A glutamate lies among hydrophobic side chains on the helical surface of the target, an HPt domain-containing protein from Rhodobacterales. The binder is a nanobody that covers this glutamate using both its framework and its complementarity-determining regions (CDRs).

Target sequence: MNWARVQDLRREVGEDAFSEVVALFLEETESVAQTLRAPSPATPLTPGDLEDLMHFLKGAALNLGFDELARLCQTAEVDARTGTSAEIDITPILNAYDQSKSDLLAGLPRLGAVA

Starting nanobody: QVQLVESGGGMVQPGGSLRLSCAASGFNIYKGYNSWVRRAPGKGPEWVSTIFRRGSAKSYADSVKGRFTISRDNAKNTLYLQMNSLKPEDTALYYCATSEYDDHGPEFHWGQGTQVTVSS

Co-folded model of the target and the binder:
């Protein structure tokens, strides 16, 4: 977790909006994580779809201080774009997401106590 | 100047339908991803749906799956939300958000919103 980035986000959006912005990012990223975890056979993900989802997850991760997730998503985005998508391993991405989300939610109450 | 303008809100009875529009100017919405977000009275923002850059990948909140459809018309630079089988809990201010990828990180733009009221 990049807690310095989390504090920068808090300053950028303001105290009143911070929890709302974080909740919005988490809802959106959770939906994408569930899509990656259990893809539907009726709507399979194409290499282009994977590129777009990795690009989205990277952007969300950078905003939330999920630096390890952002790094993994950058690699997967490039692999999907360059036609090596058959070798993309989603498991490390989902693990990094789950760990980063858990760390964020556990640490958010302590940010108010430090002020 | 980047601008997003939502329209198509209104008052409907439960079970009704509405189609929201979000007209963009000053940038091309197909270069990033686009979202609908809603804010119910007395509550924080709730993410509703996202359409990704190519327009083929889409995601929905569980509360709206099967009832709402996100779409985009790149030629009109406009984002849409088709809302069917509306429920009172769908009552909210609906606004669009869009993000463009660049080398300096994500950039977000928001509209002002359009009100949807579902009541008998």
């Amino acid at each position: 977790m990049n807690w310095a980035r989390v504090q920068d986000l808090r300053r950028e959006v303001g105290e009143d909006a911070f929890s709302e912005v974080v909740a919005l990012f988490l809802e959106e990223t959770e939906s994408v994580a569930q899509t990656l975890r259990a893809p539907s056979p009726a709507t399979p993900l194409t290499p282009g779809d994977l590129e777009d989802l990795m690009h989205f997850l990277k952007g969300a991760a950078l905003n939330l201080g999920f630096d390890e997730l952002a790094r993994l998503c950058q690699t997967a985005e490039v692999d999907a774009r360059t036609g090596t998508s058959a070798e993309i391993d989603i498991t490390p991405i989902l693990n990094a997401y789950d760990q980063s989300k858990s760390d964020l939610l556990a640490g958010l109450p302590r940010l108010g106590a430090v002020a | 100047q980047v601008q997003l303008v939502e329209s198509g809100g209104g008052m409907v009875q439960p079970g009704g339908s509405l189609r929201l529009s979000c007209a963009a100017s000053g940038f091309n919405i197909y270069k990033g991803y686009n979202s609908w977000v809603r804010r119910a009275p007395g509550k924080g923002p709730e993410w509703v749906s996202t359409i990704f850059r190519r327009g083929s990948a889409k995601s929905y909140a569980d509360s709206v799956k099967g009832r709402f459809t996100i779409s985009r018309d790149n030629a009109k630079n406009t984002l849409y939300l088709q809302m069917n089988s509306l429920k009172p809990e769908d009552t909210a201010l609906y606004y669009c958000a869009t993000s463009e990828y660049d080398d300096h990180g994500p950039e977000f733009h928001w509209g002002q919103g359009t009100q949807v009221t579902v009541s008998s």

All structures and effects on binding described here are computed, not measured. Residues are numbered sequentially along each chain, not by an antibody scheme, and every mutation is in the binder.

The glutamate, target Glu28, initially accepts hydrogen bonds from binder Ser35 and Thr50. Nearby on the target are a hydrophobic patch (Val32, Leu53, Phe56) and an acidic cluster (Asp49, Glu51, Asp52). Each mutant is built from and compared with the incumbent, the best design so far.

## Mutant 1: positions 52 and 53

Changing phenylalanine 52 to leucine and arginine 53 to lysine, both in CDR2, is predicted to weaken binding greatly. In the incumbent, Phe52 covers the hydrophobic patch, while Arg53 forms salt bridges with target Glu51, Asp52 and Glu77. The mutant cannot be placed reliably on the target. Preserving hydrophobicity and charge is apparently not enough, though either mutation could be responsible.

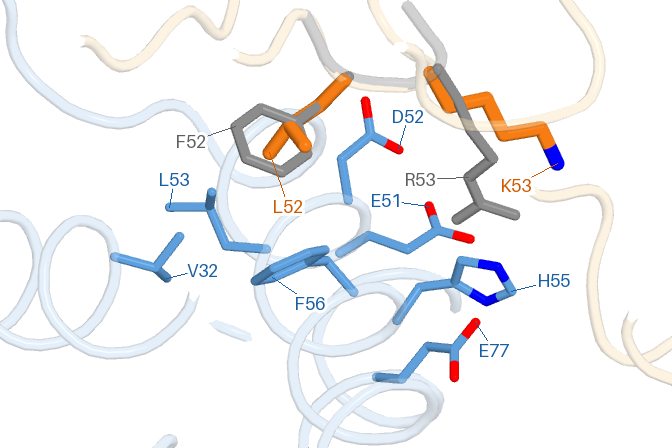
Phenylalanine 52 to leucine and arginine 53 to lysine, overlaid on the incumbent's pose, with old side chains gray, new ones orange and target residues, including Asp52 and Phe56, blue. Throughout, dashed lines are the polar contacts of just the one model drawn; a bond that most other predictions lack is treated as absent in the text.

## Mutant 2: position 104

Histidine 104 to glycine leaves predicted binding about the same and is not kept. Neither residue makes a lasting contact with the target from this CDR3 position, so the imidazole ring seems dispensable here.

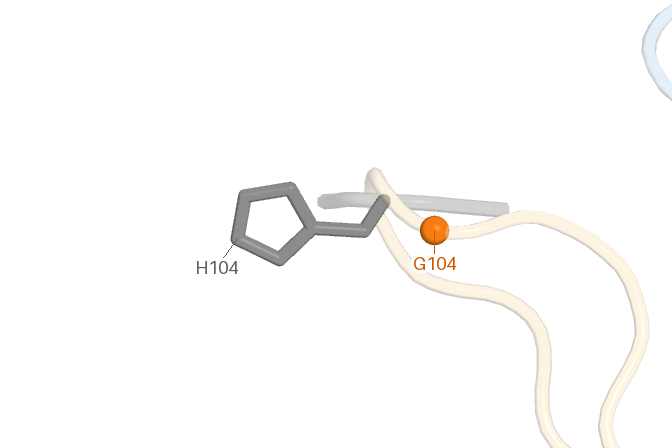
Histidine 104 to glycine, with the incumbent overlaid on the mutant's pose and no target residue near enough to show.

## Mutant 3: positions 53 and 101

With arginine 53 to glycine and tyrosine 101 to asparagine, the mutant is far inferior by the score. No dependable complex emerges. Tyr101 in CDR3 only grazes target His55 in the incumbent, so removal of the Arg53 salt bridges is the likelier cause, although the two mutations are not separated.

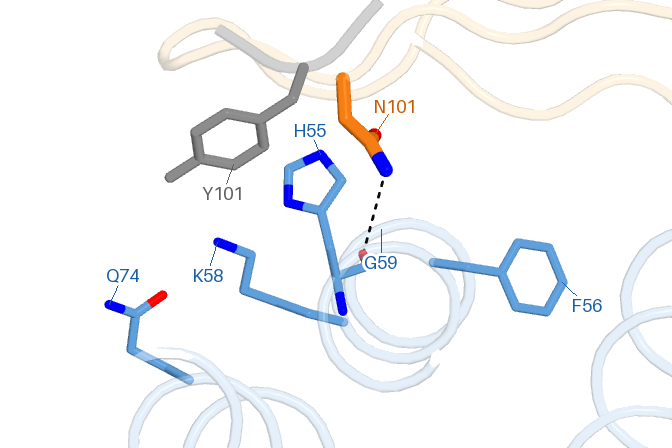
Tyrosine 101 to asparagine, near target His55, Lys58 and Gly59.

## Mutant 4: position 50

Threonine 50 to histidine is predicted to weaken binding sharply. The small CDR2 threonine donates a hydrogen bond to target Glu28, and with histidine the nanobody has no well-defined placement. A bulkier ring probably cannot offer the same bond in the available space.

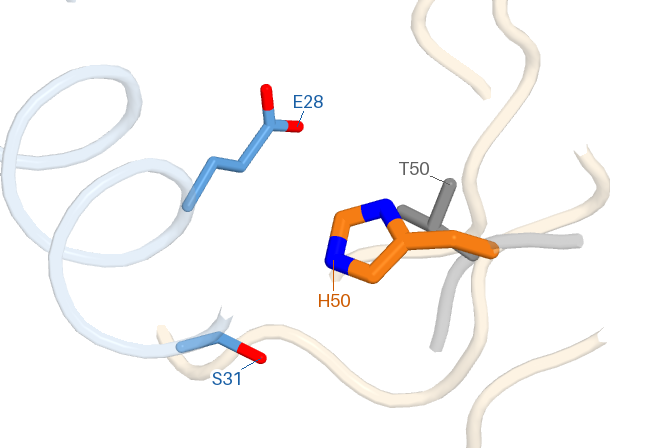
Threonine 50 to histidine, beside target Glu28 and Ser31.

## Mutant 5: positions 33 and 59

Tyrosine 33 to isoleucine, combined with serine 59 to threonine, is much inferior by the score. In the incumbent, Tyr33 of CDR1 rests against target Phe56, and Ser59 of CDR2 just reaches target Ser31. The mutant's position is uncertain. A branched aliphatic chain may be a poor substitute for ring-to-ring packing, but the threonine could also contribute.

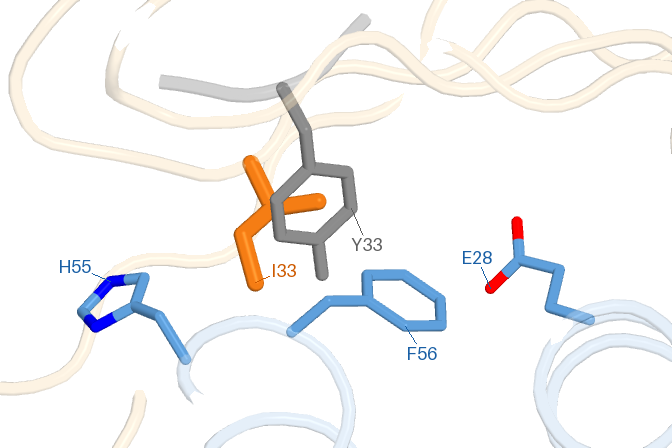
Tyrosine 33 to isoleucine, with target Glu28, His55 and Phe56.

## Mutant 6: positions 35 and 52

Serine 35 to alanine with phenylalanine 52 to tyrosine is about level by the score, so the starting design remains the incumbent. Ala35 in CDR1 lacks the hydroxyl that bonds to target Glu28. Tyr52 stays against target Leu53 and Phe56, exchanging contact with Val32 for Asp52, while binder Arg53 and Arg54 each lose a salt bridge. These losses do not explain the even result, though the preserved aromatic packing may cushion them.

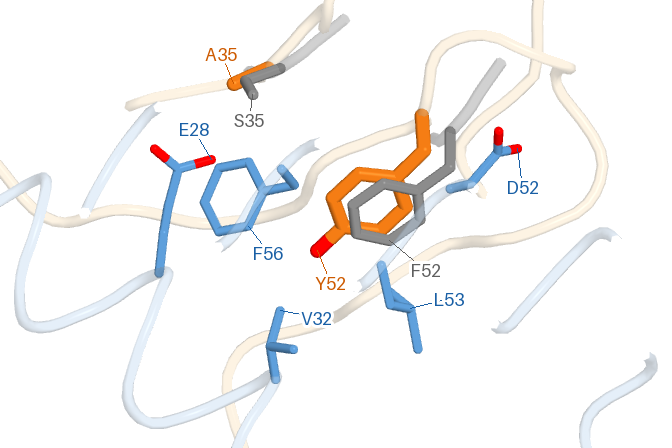
Phenylalanine 52 to tyrosine and serine 35 to alanine, around target Glu28, Leu53 and Phe56.

## Mutant 7: position 101

Predicted binding hardly changes with tyrosine 101 to valine, and the incumbent stands. The tyrosine's glancing contact with target His55 gives way to valine packing against target Lys58, Gly59 and Leu62. Touching more of the target does not by itself improve a design.

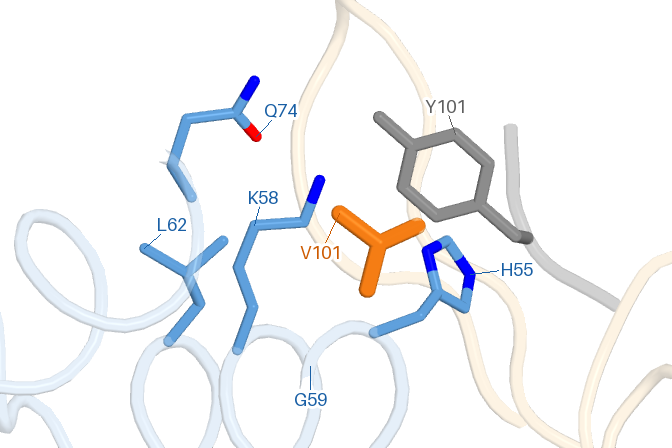
Tyrosine 101 to valine, among target His55, Lys58, Gly59 and Leu62.

## Mutant 8: positions 52 and 101

Together, phenylalanine 52 to tyrosine and tyrosine 101 to aspartate are predicted to strengthen binding, and both are carried forward. The Tyr52 ring keeps the packing against target Leu53 and Phe56, while its hydroxyl bonds to target Glu28, which loses its bond from binder Ser35. Asp101 packs against target His55 and hydrogen bonds to it. Tyrosine plausibly suits a spot where a hydrophobic patch borders a carboxylate, but neither mutation is tested alone.

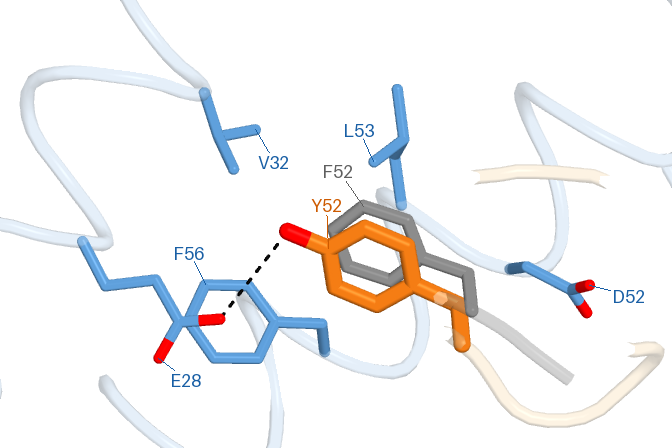
Phenylalanine 52 to tyrosine, facing target Glu28, Leu53 and Phe56.

## Mutant 9: positions 56 and 108

Serine 56 to lysine plus phenylalanine 108 to leucine is inferior to the new incumbent by the score. Ser56 in CDR2 hydrogen bonds to target Asp49, whereas the longer lysine finds no stable partner despite its complementary charge. Leu108 in CDR3 retains the contact with target Phe25. Binder Tyr52 loses its bond to target Glu28, and binder Arg53 and Arg54 each lose an interaction with target Asp52, suggesting a wider disturbance of CDR2.

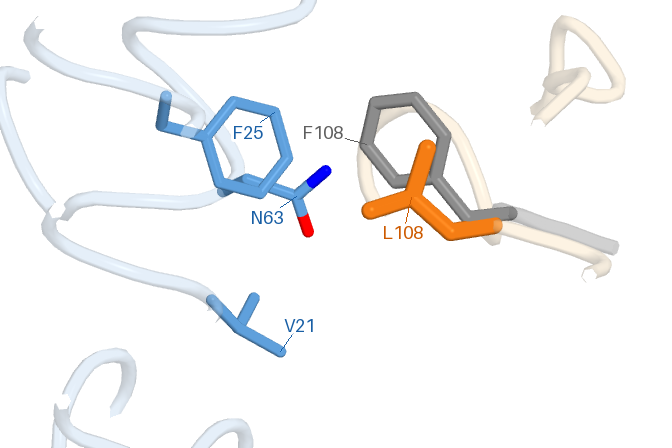
Phenylalanine 108 to leucine, near target Val21, Phe25 and Asn63.

## Mutant 10: positions 53 and 106

Mutating arginine 53 to histidine and proline 106 to alanine is predicted to weaken binding. His53 still lies against target His55 but, being shorter and mostly neutral, forms none of the arginine's salt bridges. In CDR3, Ala106 trades packing against target Gly59 and Asn63 for a backbone hydrogen bond to the latter. Bonds around target Glu28 rearrange, and binder Arg54 loses its salt bridge to target Asp52. Reduced charge pairing is a likely contributor.

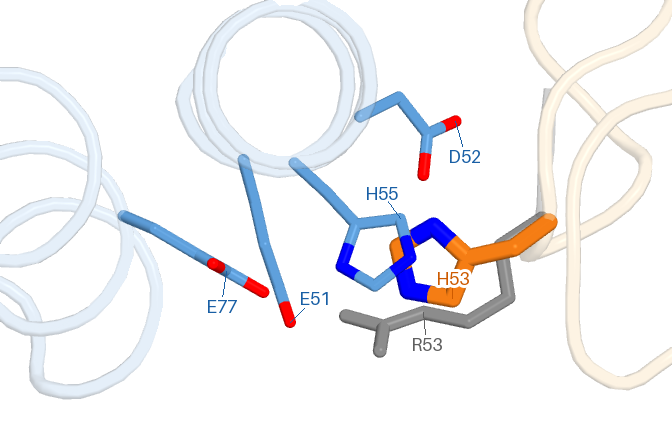
Arginine 53 to histidine, with target Glu51, Asp52, His55 and Glu77.

## Mutant 11: positions 52 and 108

By the score, tyrosine 52 to lysine with phenylalanine 108 to valine is far inferior. The mutant has no reliable binding orientation. It lacks two aromatic rings, one that meets target Leu53 and Phe56 and another that meets target Phe25. Lysine could in principle pair with target Glu28, but its charge probably sits poorly on the hydrophobic patch.

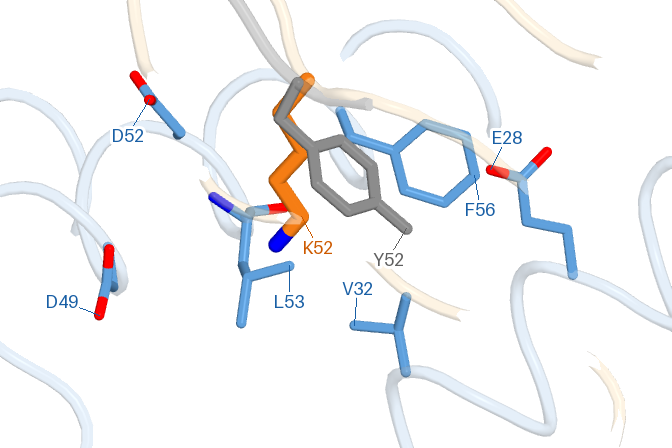
Tyrosine 52 to lysine, overlaid on the incumbent's pose near target Glu28, Leu53 and Phe56.

## Mutant 12: positions 53 and 54

Arginine 53 to alanine and arginine 54 to histidine are jointly predicted to weaken binding. Both arginines form salt bridges with target Glu51 and Asp52 in the incumbent. Ala53 merely brushes that aspartate, while His54 holds it through packing and hydrogen bonds. These neutral contacts seem to replace the paired charges only in part.

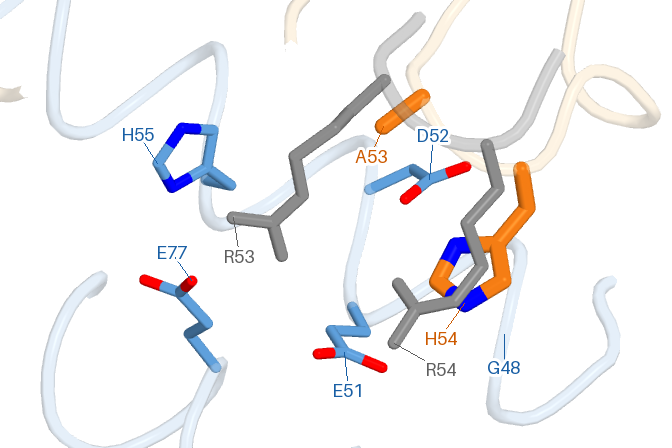
Arginine 53 to alanine and arginine 54 to histidine, opposite target Gly48, Glu51 and Asp52.

## Mutant 13: position 55

Glycine 55 to serine is predicted to weaken binding severely. Gly55 has no persistent target contact, and the mutant cannot be confidently positioned, so contacts offer no explanation. Glycine permits backbone angles that other residues disfavor, and it may let CDR2 turn so that its neighbors face the acidic cluster.

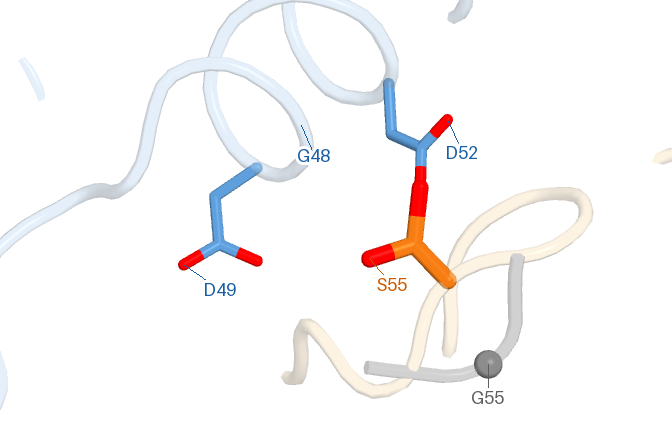
Glycine 55 to serine, near target Gly48, Asp49 and Asp52.

## Mutant 14: position 104

Histidine 104 to glycine, now in the background containing Tyr52 and Asp101, roughly ties with the incumbent and is not retained. Gly104 skims target Asn63, and binder Arg54 and Ala57 gain packing against target Gly48 and Leu53, respectively. These small adjustments bring no clear predicted benefit.

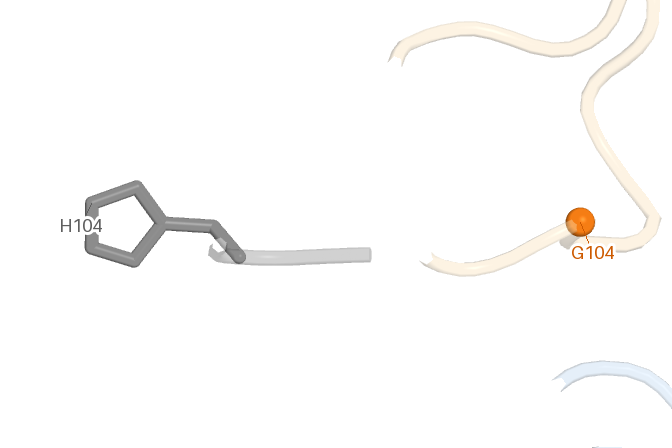
Histidine 104 to glycine, with the incumbent superposed on the mutant's pose and no target residue within drawing range.

## Mutant 15: positions 33 and 35

The CDR1 pair of tyrosine 33 to leucine and serine 35 to aspartate is inferior by a wide margin in the score. No trustworthy complex is obtained. Leucine, like isoleucine earlier, removes the ring that meets target Phe56, and aspartate would put a negative charge beside target Glu28. Either effect could account for the result.

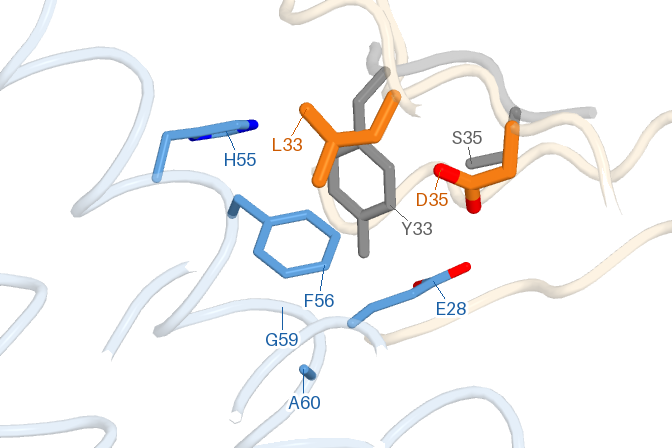
Tyrosine 33 to leucine and serine 35 to aspartate, near target Glu28, His55 and Phe56.

## Mutant 16: position 99

Serine 99 to arginine is predicted to strengthen binding and joins the incumbent. The short CDR3 serine has no regular partner on the target, whereas arginine reaches target Glu28 and forms a salt bridge. Binder Tyr33 also gains hydrogen bonds to target His55 and the backbone of Phe56. Balancing the glutamate's charge, with these added bonds, appears to outweigh lost contacts from binder Val37 to target Leu24 and from binder Arg53 to target Glu77.

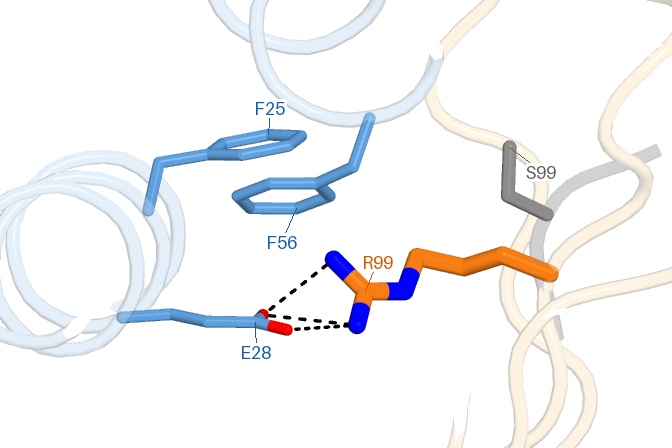
Serine 99 to arginine, with target Phe25, Glu28 and Phe56.

## Mutant 17: positions 101 and 107

Aspartate 101 to valine with glutamate 107 to phenylalanine is superior by the score, and both CDR3 mutations are kept. Val101 preserves the packing and backbone hydrogen bond to target His55, neither of which needs a carboxylate. Glu107 has no consistent contact, but Phe107 lies against target Glu12 and Val13. The gain may reflect this new packing, the removal of two negative charges near an acidic target, or both.

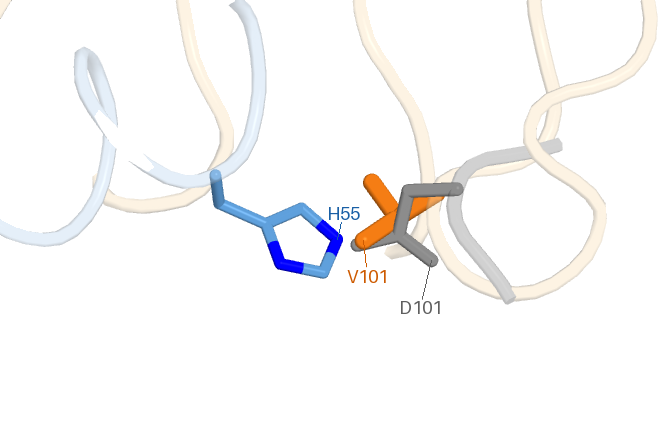
Aspartate 101 to valine, beside target His55.

## The final design

Mutant 17 is the best design overall and is far superior to the start by the score, with a confidently modelled interface. Its net mutations are phenylalanine 52 to tyrosine, serine 99 to arginine, tyrosine 101 to valine and glutamate 107 to phenylalanine.

Final nanobody: QVQLVESGGGMVQPGGSLRLSCAASGFNIYKGYNSWVRRAPGKGPEWVSTIYRRGSAKSYADSVKGRFTISRDNAKNTLYLQMNSLKPEDTALYYCATREVDDHGPFFHWGQGTQVTVSS

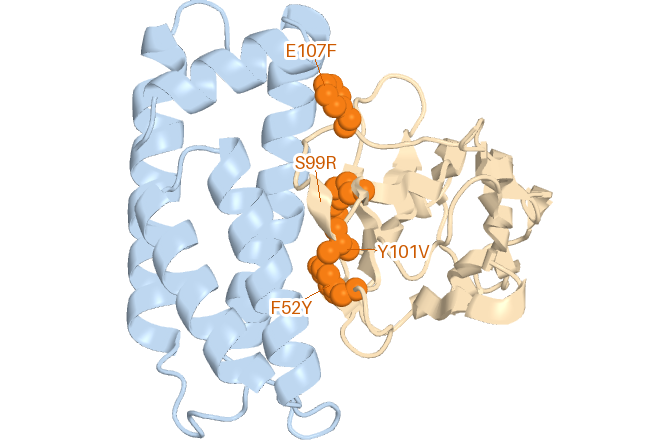
The final complex, with the target pale blue, the binder pale orange and side chains that differ from the start as orange spheres.

The predictions favor a binder that surrounds target Glu28 with hydrogen bond donors and a positive charge, supplied here by Thr50, Tyr52 and Arg99. They favor aromatic rings at binder positions 33 and 52 against target Phe56, and a CDR2 that presents Arg53, Arg54 and Ser56 to the acidic cluster, with glycine at 55. Binder position 101 tolerates varied side chains, 104 tolerates glycine, and a hydrophobic ring at 107 may usefully extend the interface. Framework contacts, including binder Arg39 with target Glu20 and binder Trp47 with target Glu27, persist but are untested.

The clearest changes to avoid in the binder are histidine at 50 and serine at 55. Paired mutations also argue, less directly, against losing the rings at 33 and 52, replacing the CDR2 arginines, or placing an acid next to target Glu28.